Mutations at the Interface of a Nanobody and a Bacterial Carrier Domain-Containing Protein

The target was a carrier domain-containing protein from Bacteria, and the binder was a nanobody; residues are numbered sequentially along each chain.

Target sequence: MNEKLVSVLAEVFNLQPDQIVPELTKENVGSWDSLKQMDLVISLERQYGVTLQVEDIIQLVSVAKIAEVLKRKGVDLGD

Starting nanobody, the first baseline: QVQLVESGGGSVQAGGSLRLSCAASGKTFDIVAYGWFRQAPGKEREGVAALLKRLGIGYYADSVKGRFTVSLDNAKNTVYLQMNSLKPEDTALYYCAAFEFYYEHSTFEEAFGYWGQGTQVTVSA

Here is the predicted structure of the unmutated complex.
Amino acid sequence: MNEKLVSVLAEVFNLQPDQIVPELTKENVGSWDSLKQMDLVISLERQYGVTLQVEDIIQLVSVAKIAEVLKRKGVDLGD
Amino acid sequence: QVQLVESGGGSVQAGGSLRLSCAASGKTFDIVAYGWFRQAPGKEREGVAALLKRLGIGYYADSVKGRFTVSLDNAKNTVYLQMNSLKPEDTALYYCAAFEFYYEHSTFEEAFGYWGQGTQVTVSA
């Protein structure tokens, strides 16, 4: 998985980089609450220079989905 | 260049309601988000609620979700925290904060560069 994305998500969720896998979801990361969702949105916009809309934000429910949203916004994740 | 002034704190019995206000003045155009934080005696300050200014979306800590509502009156540059169904555990000094500038930071709280002086909320059993 893209190393930059892993680093961003590890920092937002206060996890180690090796814990960031595509299958991570809100249900299996106990600390992924609403305030973390806002931190995620701001961090993604900052780090990738994208603008997320409501329809994008509601899809940010797993690491796999985060990657999909970024790709739709034109981010090259090297896969 | 941004000033934040909280008001609306006070004492209330459990189950009651309070509405906090945070008047923002100065160069508020570049503010990305407003946040409400609280600190109880002997505890670390914690995030309570936040509002993403561009979309008007409110975000909440699990401990207050369903009871608190954050909102913004853009015309007055005033952020509100409506607190319902208050519990003694909500007793704390409540701070308004604003996030203007994107810098690398280690925690969400560290991104907030502007802070008010705090307003006390006391909830008695």
């Amino acid at each position: 998985m893209n190393e930059k994305l892993v680093s961003v998500l590890a920092e937002v969720f206060n996890l180690q980089p090796d814990q960031i896998v595509p299958e991570l979801t809100k249900e299996n990361v106990g600390s992924w609450d609403s305030l973390k969702q806002m931190d995620l949105v701001i961090s993604l916009e900052r780090q990738y220079g994208v603008t997320l809309q409501v329809e994008d934000i509601i899809q940010l429910v797993s690491v796999a989905k985060i990657a999909e949203v970024l790709k739709r916004k034109g981010v090259d994740l090297g896969d | 260049q941004v000033q934040l002034v909280e008001s609306g704190g006070g004492s209330v019995q459990a189950g009651g309601s309070l509405r906090l206000s945070c008047a923002a003045s100065g160069k508020t155009f570049d503010i990305v988000a407003y946040g409400w934080f609280r600190q109880a005696p002997g505890k670390e300050r914690e995030g309570v609620a936040a509002l993403l200014k561009r979309l008007g979306i409110g975000y909440y800590a699990d401990s207050v979700k369903g009871r608190f509502t954050v909102s913004l009156d853009n015309a007055k540059n005033t952020v509100y925290l409506q607190m319902n169904s208050l519990k003694p555990e909500d007793t704390a000094l409540y701070y308004c904060a604003a996030f203007e500038f994107y810098y690398e930071h280690s925690t969400f709280e560290e991104a907030f560069g502007y802070w008010g002086q705090g307003t006390q909320v006391t909830v008695s059993a």

Every structure and every outcome described here was computed rather than measured, so whether any of these designs really binds remains unknown.

The first variant changed alanine 33 to glycine, in CDR1 of the nanobody. The mutation was computed to be unfavorable. In the baseline, the small methyl side chain of Ala33 packed against target Met38. Glycine has no side chain, and position 33 lost its steady contact with the target. Nearby, Val32 no longer packed on target Ile42 and Tyr59 no longer packed on target Gln37, although Phe99 gained contact with Met38. The likely reason for the decline is the loss of nonpolar contact. The starting design remained the baseline.

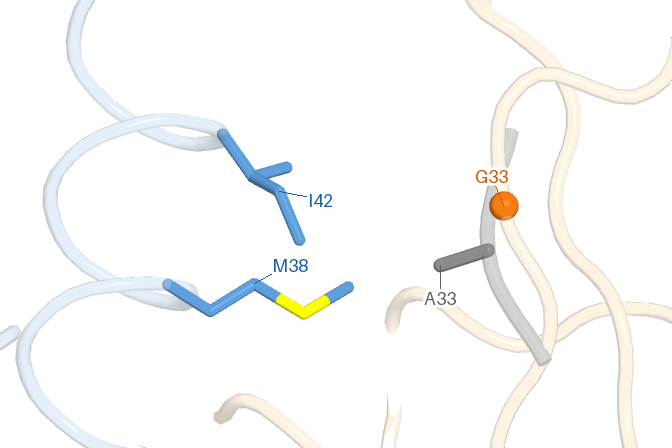
Alanine 33 to glycine near target Met38 and Ile42, with the old side chain in gray, the new one in orange and the target's residues in blue. Here and below, any dashes link polar atoms that lie close in one sampled model; the description keeps to bonds found in a majority of the models.

The second variant carried two mutations, leucine 51 to phenylalanine in CDR2 and tyrosine 102 to histidine in CDR3. Predicted binding was reduced. Position 51 made only a slight contact with target Met38, both before and after. Tyr102 had packed on target Ile42, while His102 held no steady contact. Histidine is smaller and more polar than tyrosine, which may suit a nonpolar neighbor like isoleucine less well. Because the mutations were made together, neither can be blamed alone. The baseline was unchanged.

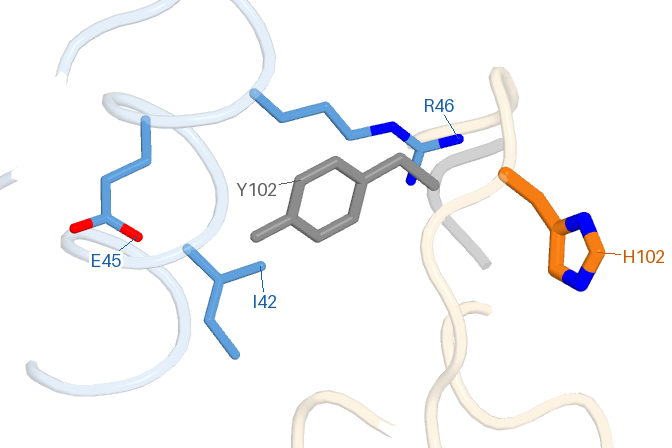
Tyrosine 102 to histidine, with target Ile42, Glu45 and Arg46.

In another variant, alanine 50 of CDR2 became isoleucine. This was computed to be strongly unfavorable. Ala50 had packed on target Met38, as Ala33 did. With isoleucine in its place, the model could no longer position the nanobody on the target with any confidence, so there are no new contacts to interpret. Isoleucine is nonpolar like alanine but considerably bulkier, so a plausible inference is that size, not polarity, was the problem. Ala50 was kept.

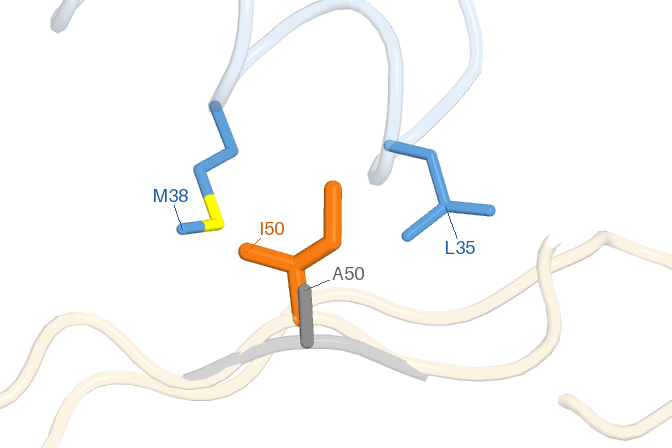
Alanine 50 to isoleucine, laid onto the earlier design's pose, with target Leu35 and Met38.

A further variant combined phenylalanine 29 to serine in CDR1 with phenylalanine 101 to leucine in CDR3. Predicted binding was improved. Neither phenylalanine had held a steady contact with the target. Ser29 made none either, and Leu101 did no more than brush target Arg46. These contacts do not explain the gain, and the pair gives no way of dividing the credit. Both mutations were carried forward into a new baseline.

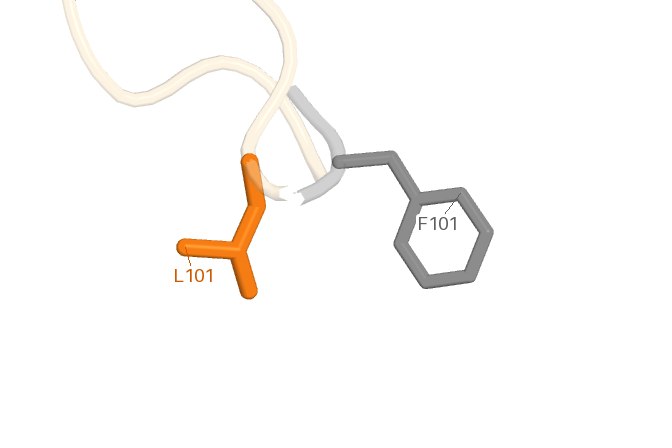
Phenylalanine 101 to leucine, with no target residue close enough to be drawn.

On that baseline, leucine 55 of CDR2 was changed to glutamate and phenylalanine 108 of CDR3 to leucine. The combination was computed to be strongly unfavorable. Leu55 had lain at the edge of target Leu52, Gln53, Val54 and Ile57, touching them only lightly. Phe108 had been more engaged, packing on target Leu35, Met38 and Asp39. The variant gave no reliable placement on the target. A charged side chain beside mostly nonpolar residues and the loss of a large aromatic ring could each have contributed, but the two effects cannot be separated. Neither mutation was kept.

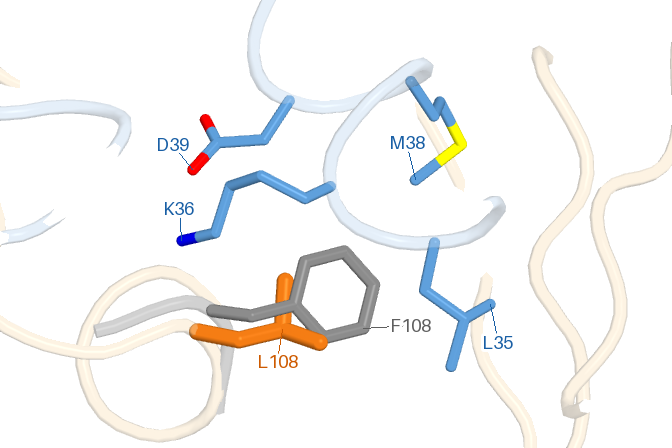
Phenylalanine 108 to leucine, laid onto the earlier design's pose, with target Leu35, Lys36, Met38 and Asp39.

Histidine 105, also in CDR3, was then replaced by arginine. Predicted binding was reduced. His105 had formed a hydrogen bond with target Asp39. Arg105 formed a salt bridge with the same aspartate and a hydrogen bond with target Ser43, which on paper looks like a gain. It also came close to target Arg46, however, and two positive charges repel each other. That repulsion may have outweighed the new contacts. The baseline kept His105.

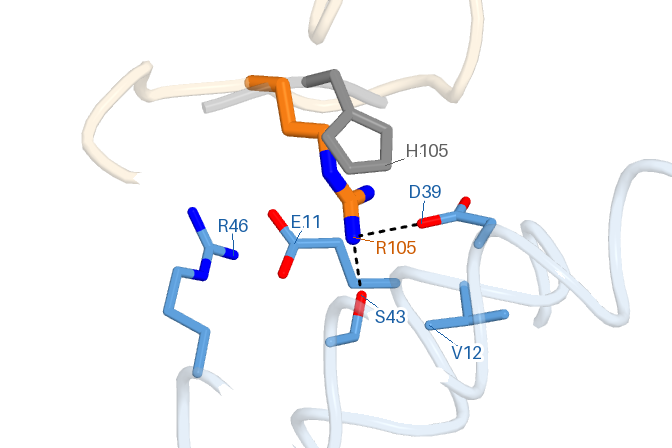
Histidine 105 to arginine, with target Glu11, Val12, Asp39, Ser43 and Arg46.

The mutation tyrosine 103 to arginine was made in the same loop. It was computed to be favorable. Tyr103 had used its backbone, not its side chain, to hydrogen bond with target Arg46. In the variant that bond was gone, and Arg103 made only a glancing contact with Arg46. Losing a hydrogen bond and placing one arginine near another would not be expected to help, so the contacts leave this improvement unexplained. Arg103 joined the baseline alongside Ser29 and Leu101.

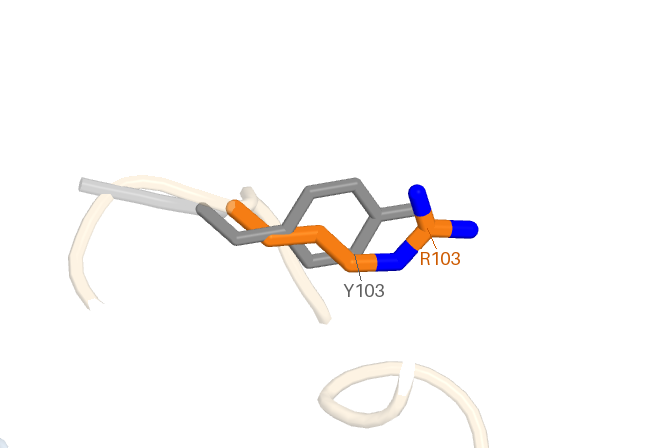
Tyrosine 103 to arginine, with no target residue close enough to be drawn.

Leucine 52 of CDR2 was next changed to phenylalanine, together with threonine 107 of CDR3 to serine. Predicted binding was greatly reduced. Leu52 had packed on both target Met38 and target Ile42, whereas Thr107 had made only marginal contact with target Lys36. The model did not settle on a trustworthy arrangement for the variant. Phenylalanine is larger than leucine and may not have fitted the same space, though the accompanying change at position 107 keeps this from being a clean test. The baseline stood.

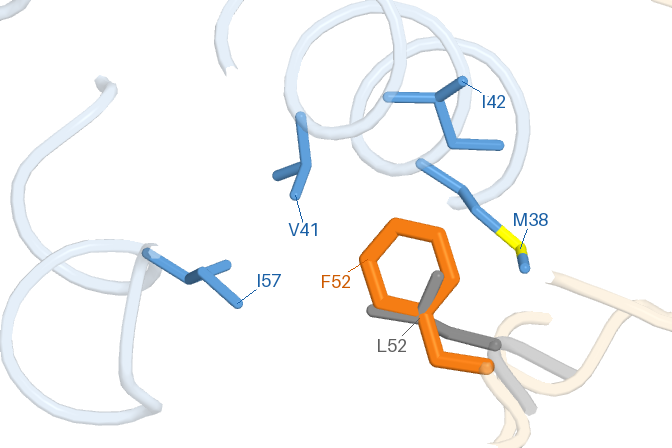
Leucine 52 to phenylalanine, with target Met38, Val41, Ile42 and Ile57.

The following variant changed arginine 54 of CDR2 to histidine. The mutation was computed to be strongly unfavorable. Arg54 had formed a salt bridge with target Glu45, and its side chain had also hydrogen bonded to the backbone of target Leu52. With His54, no dependable pose was obtained. Histidine is shorter than arginine and is mostly uncharged at neutral pH, so it would be a weaker partner for a glutamate. Arg54 was retained.

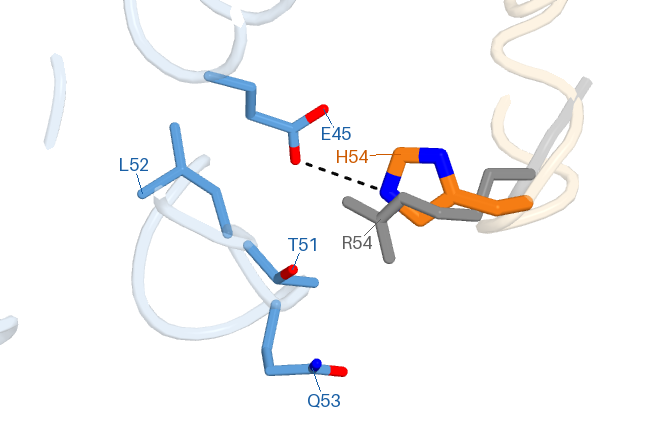
Arginine 54 to histidine, with target Glu45, Thr51, Leu52 and Gln53.

Phenylalanine 99 of CDR3 was then mutated to arginine. Predicted binding was improved. Phe99 had packed on target Met38, Asp39 and Ile42. Arg99 gave up the packing on Met38 but kept that on Ile42, and it formed a salt bridge with Asp39. The probable advantage is charge: arginine can pair with an aspartate that phenylalanine could only pack against. Arg99 became part of the new baseline, with Ser29, Leu101 and Arg103.

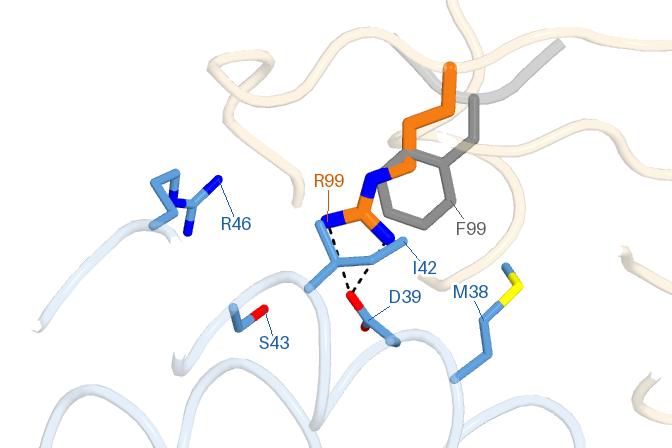
Phenylalanine 99 to arginine, with target Met38, Asp39, Ile42, Ser43 and Arg46.

Arginine was also tried at position 52 of CDR2, in place of leucine. Here it was computed to be strongly unfavorable. Arg52 still packed on target Ile42 and gained a salt bridge with target Glu45, but the packing of Leu52 on target Met38 was lost. The new charge pair evidently did not compensate in the prediction, perhaps because a charged side chain is a poor substitute for a nonpolar one beside methionine. Leu52 stayed in the baseline.

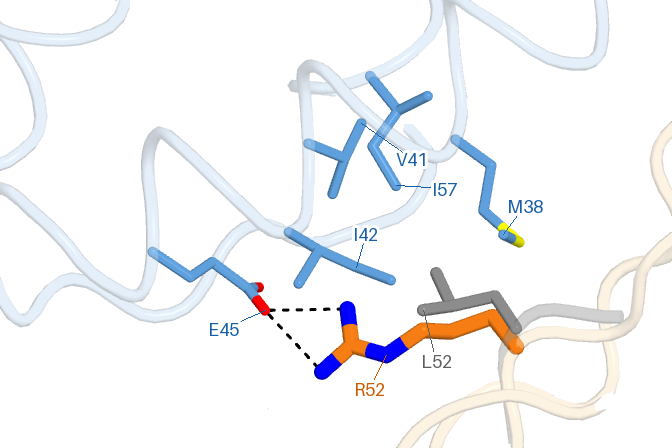
Leucine 52 to arginine, with target Met38, Val41, Ile42, Glu45 and Ile57.

In the next variant, leucine 101 of CDR3 became arginine. Predicted binding was essentially unchanged. Leu101 had packed on target Arg46 in the current baseline, and Arg101 made only slight contact with it. His105 also stopped packing on target Asp39. That these losses cost so little suggests that the contact made by Leu101 contributed little to the predicted result. With no improvement, the baseline kept Leu101.

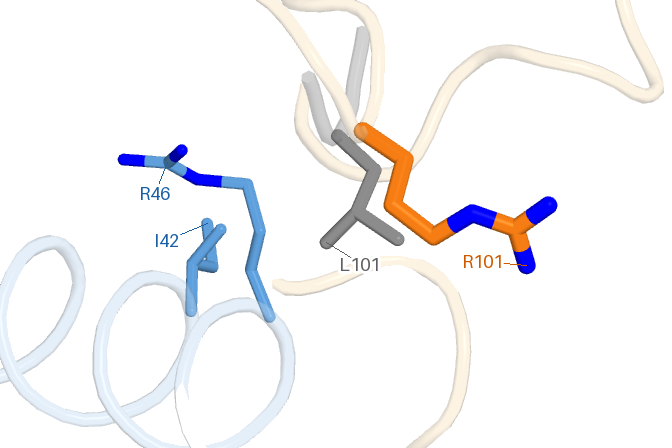
Leucine 101 to arginine, with target Ile42 and Arg46.

Two CDR3 mutations were then combined, arginine 99 to leucine and histidine 105 to asparagine. Predicted binding fell sharply. Arg99 had formed the salt bridge with target Asp39 and packed on target Ile42, while Leu99 held no steady contact. His105 had hydrogen bonded to and packed on Asp39, while Asn105 only grazed target Glu11. Val32 also lost its packing on Ile42, and Leu101 its packing on target Arg46. Both mutated positions had engaged Asp39, and the loss of both contacts at once probably mattered, although their shares are unknown. Neither mutation was adopted.

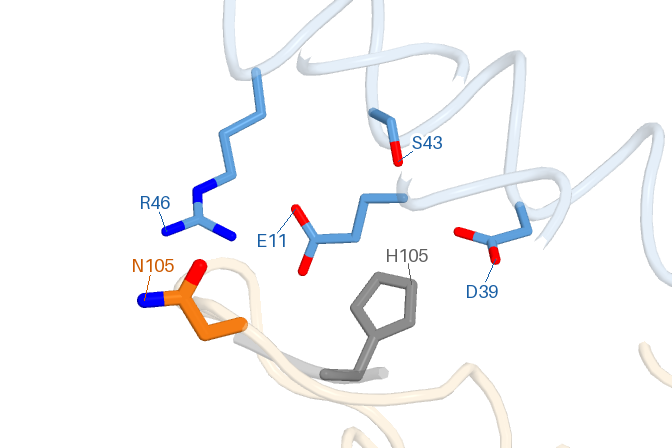
Histidine 105 to asparagine, with target Glu11, Asp39, Ser43 and Arg46.

Another pair changed leucine 52 of CDR2 to threonine and phenylalanine 112 of CDR3 to methionine. It was computed to be strongly unfavorable. Thr52 still packed on target Met38 but no longer on target Ile42. Phe112 had made only a faint contact with Met38, and Met112 made no steady one. Elsewhere, Tyr102 lost its packing on target Arg46 and His105 its packing on target Asp39. Threonine is smaller and more polar than leucine, which could account for the lost contact with Ile42, but the second mutation leaves the cause open. The baseline was not altered.

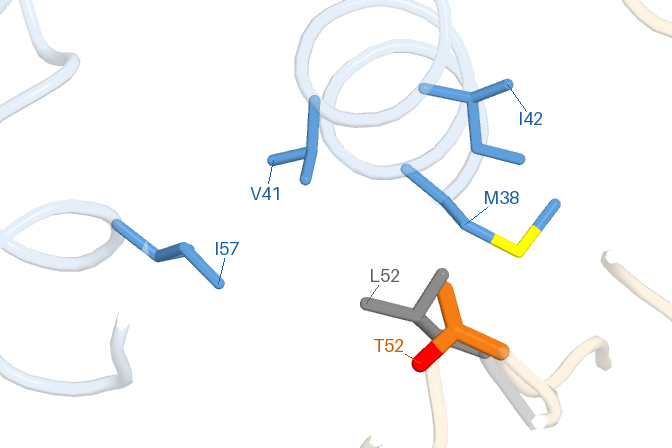
Leucine 52 to threonine, with target Met38, Val41, Ile42 and Ile57.

Arginine 103, one of the mutations carried forward earlier, was then changed to glutamine. The outcome was computed to be neutral. Arg103 had barely met target Arg46, and Gln103 had no steady contact at all. Glutamine is polar but uncharged, so a positive charge at this position did not appear to be essential. Arg103 remained in the baseline.

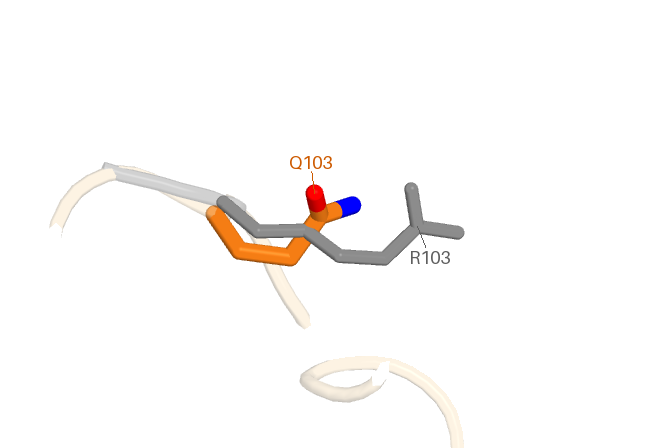
Arginine 103 to glutamine, with no target residue close enough to be drawn.

Position 52 was also tested with the mutation leucine to valine, made alone. Predicted binding was greatly reduced. Val52 continued to pack on target Met38 but lost target Ile42, and Tyr102 no longer packed on target Arg46. Valine is nonpolar like leucine and only one carbon smaller, so the likely inference is that the shorter side chain could not serve both target residues. The baseline again kept Leu52.

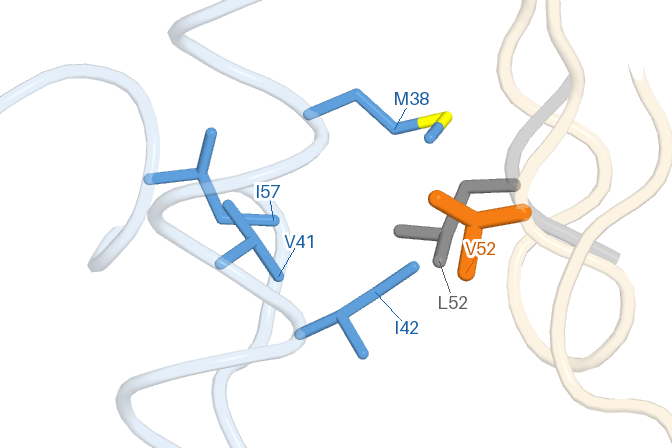
Leucine 52 to valine, with target Met38, Val41, Ile42 and Ile57.

A variant with two CDR3 mutations paired arginine 99 to tyrosine with leucine 101 to arginine. Predicted binding was about level with the baseline. Tyr99 replaced the salt bridge to target Asp39 with a hydrogen bond, packed on that same residue and still packed on target Ile42. Arg101 touched target Arg46 only lightly, as it had when tested alone. A polar aromatic side chain therefore seems able to stand in for arginine at position 99. Neither mutation was carried forward.

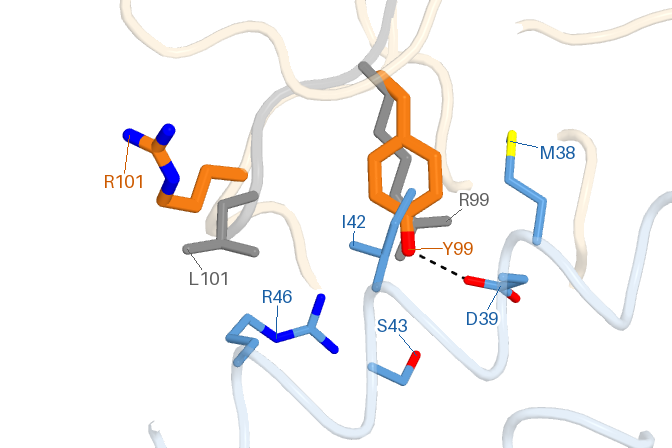
Arginine 99 to tyrosine and leucine 101 to arginine, with target Met38, Asp39, Ile42, Ser43 and Arg46.

The best design overall was therefore the baseline containing phenylalanine 29 to serine, phenylalanine 99 to arginine, phenylalanine 101 to leucine and tyrosine 103 to arginine. Its predicted binding was much improved over that of the starting nanobody.

Final nanobody: QVQLVESGGGSVQAGGSLRLSCAASGKTSDIVAYGWFRQAPGKEREGVAALLKRLGIGYYADSVKGRFTVSLDNAKNTVYLQMNSLKPEDTALYYCAARELYREHSTFEEAFGYWGQGTQVTVSA

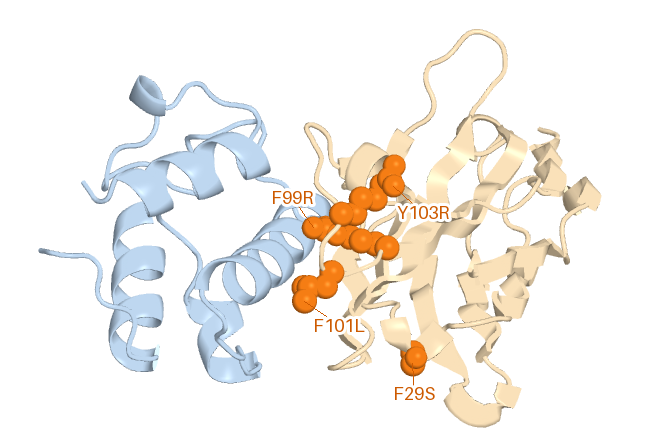
The whole final complex, with the target in pale blue, the nanobody in pale orange and the side chains that differ from the start as orange spheres.

Taken together, the predictions favor a binder that fits closely around target Met38 and Ile42 and places suitable polar groups at target Asp39 and Glu45. Position 52 was the most demanding: leucine packed on both Met38 and Ile42, and valine or arginine alone was strongly unfavorable, as were phenylalanine and threonine in combination with other mutations. Positions 33 and 50 favor alanine, since glycine at 33 and isoleucine at 50 were both unfavorable. Position 54 favors arginine, which reaches Glu45 and the backbone of target Leu52. At position 99, arginine was predicted to be better than phenylalanine, and tyrosine seemed to serve about as well; both arginine and tyrosine combine a polar contact to Asp39 with packing on Ile42. Histidine suits position 105, where arginine also met Asp39 but came too near target Arg46. Phenylalanine at 108 and tyrosine at 102 are best kept, though each was tested only alongside another mutation. Positions 101 and 103 are more tolerant, and the reasons for the gains made there remain unclear. What the predictions advise against is trimming or enlarging the side chains around Met38, adding charge at position 52 for the sake of a salt bridge, and bringing more positive charge close to Arg46 from position 105.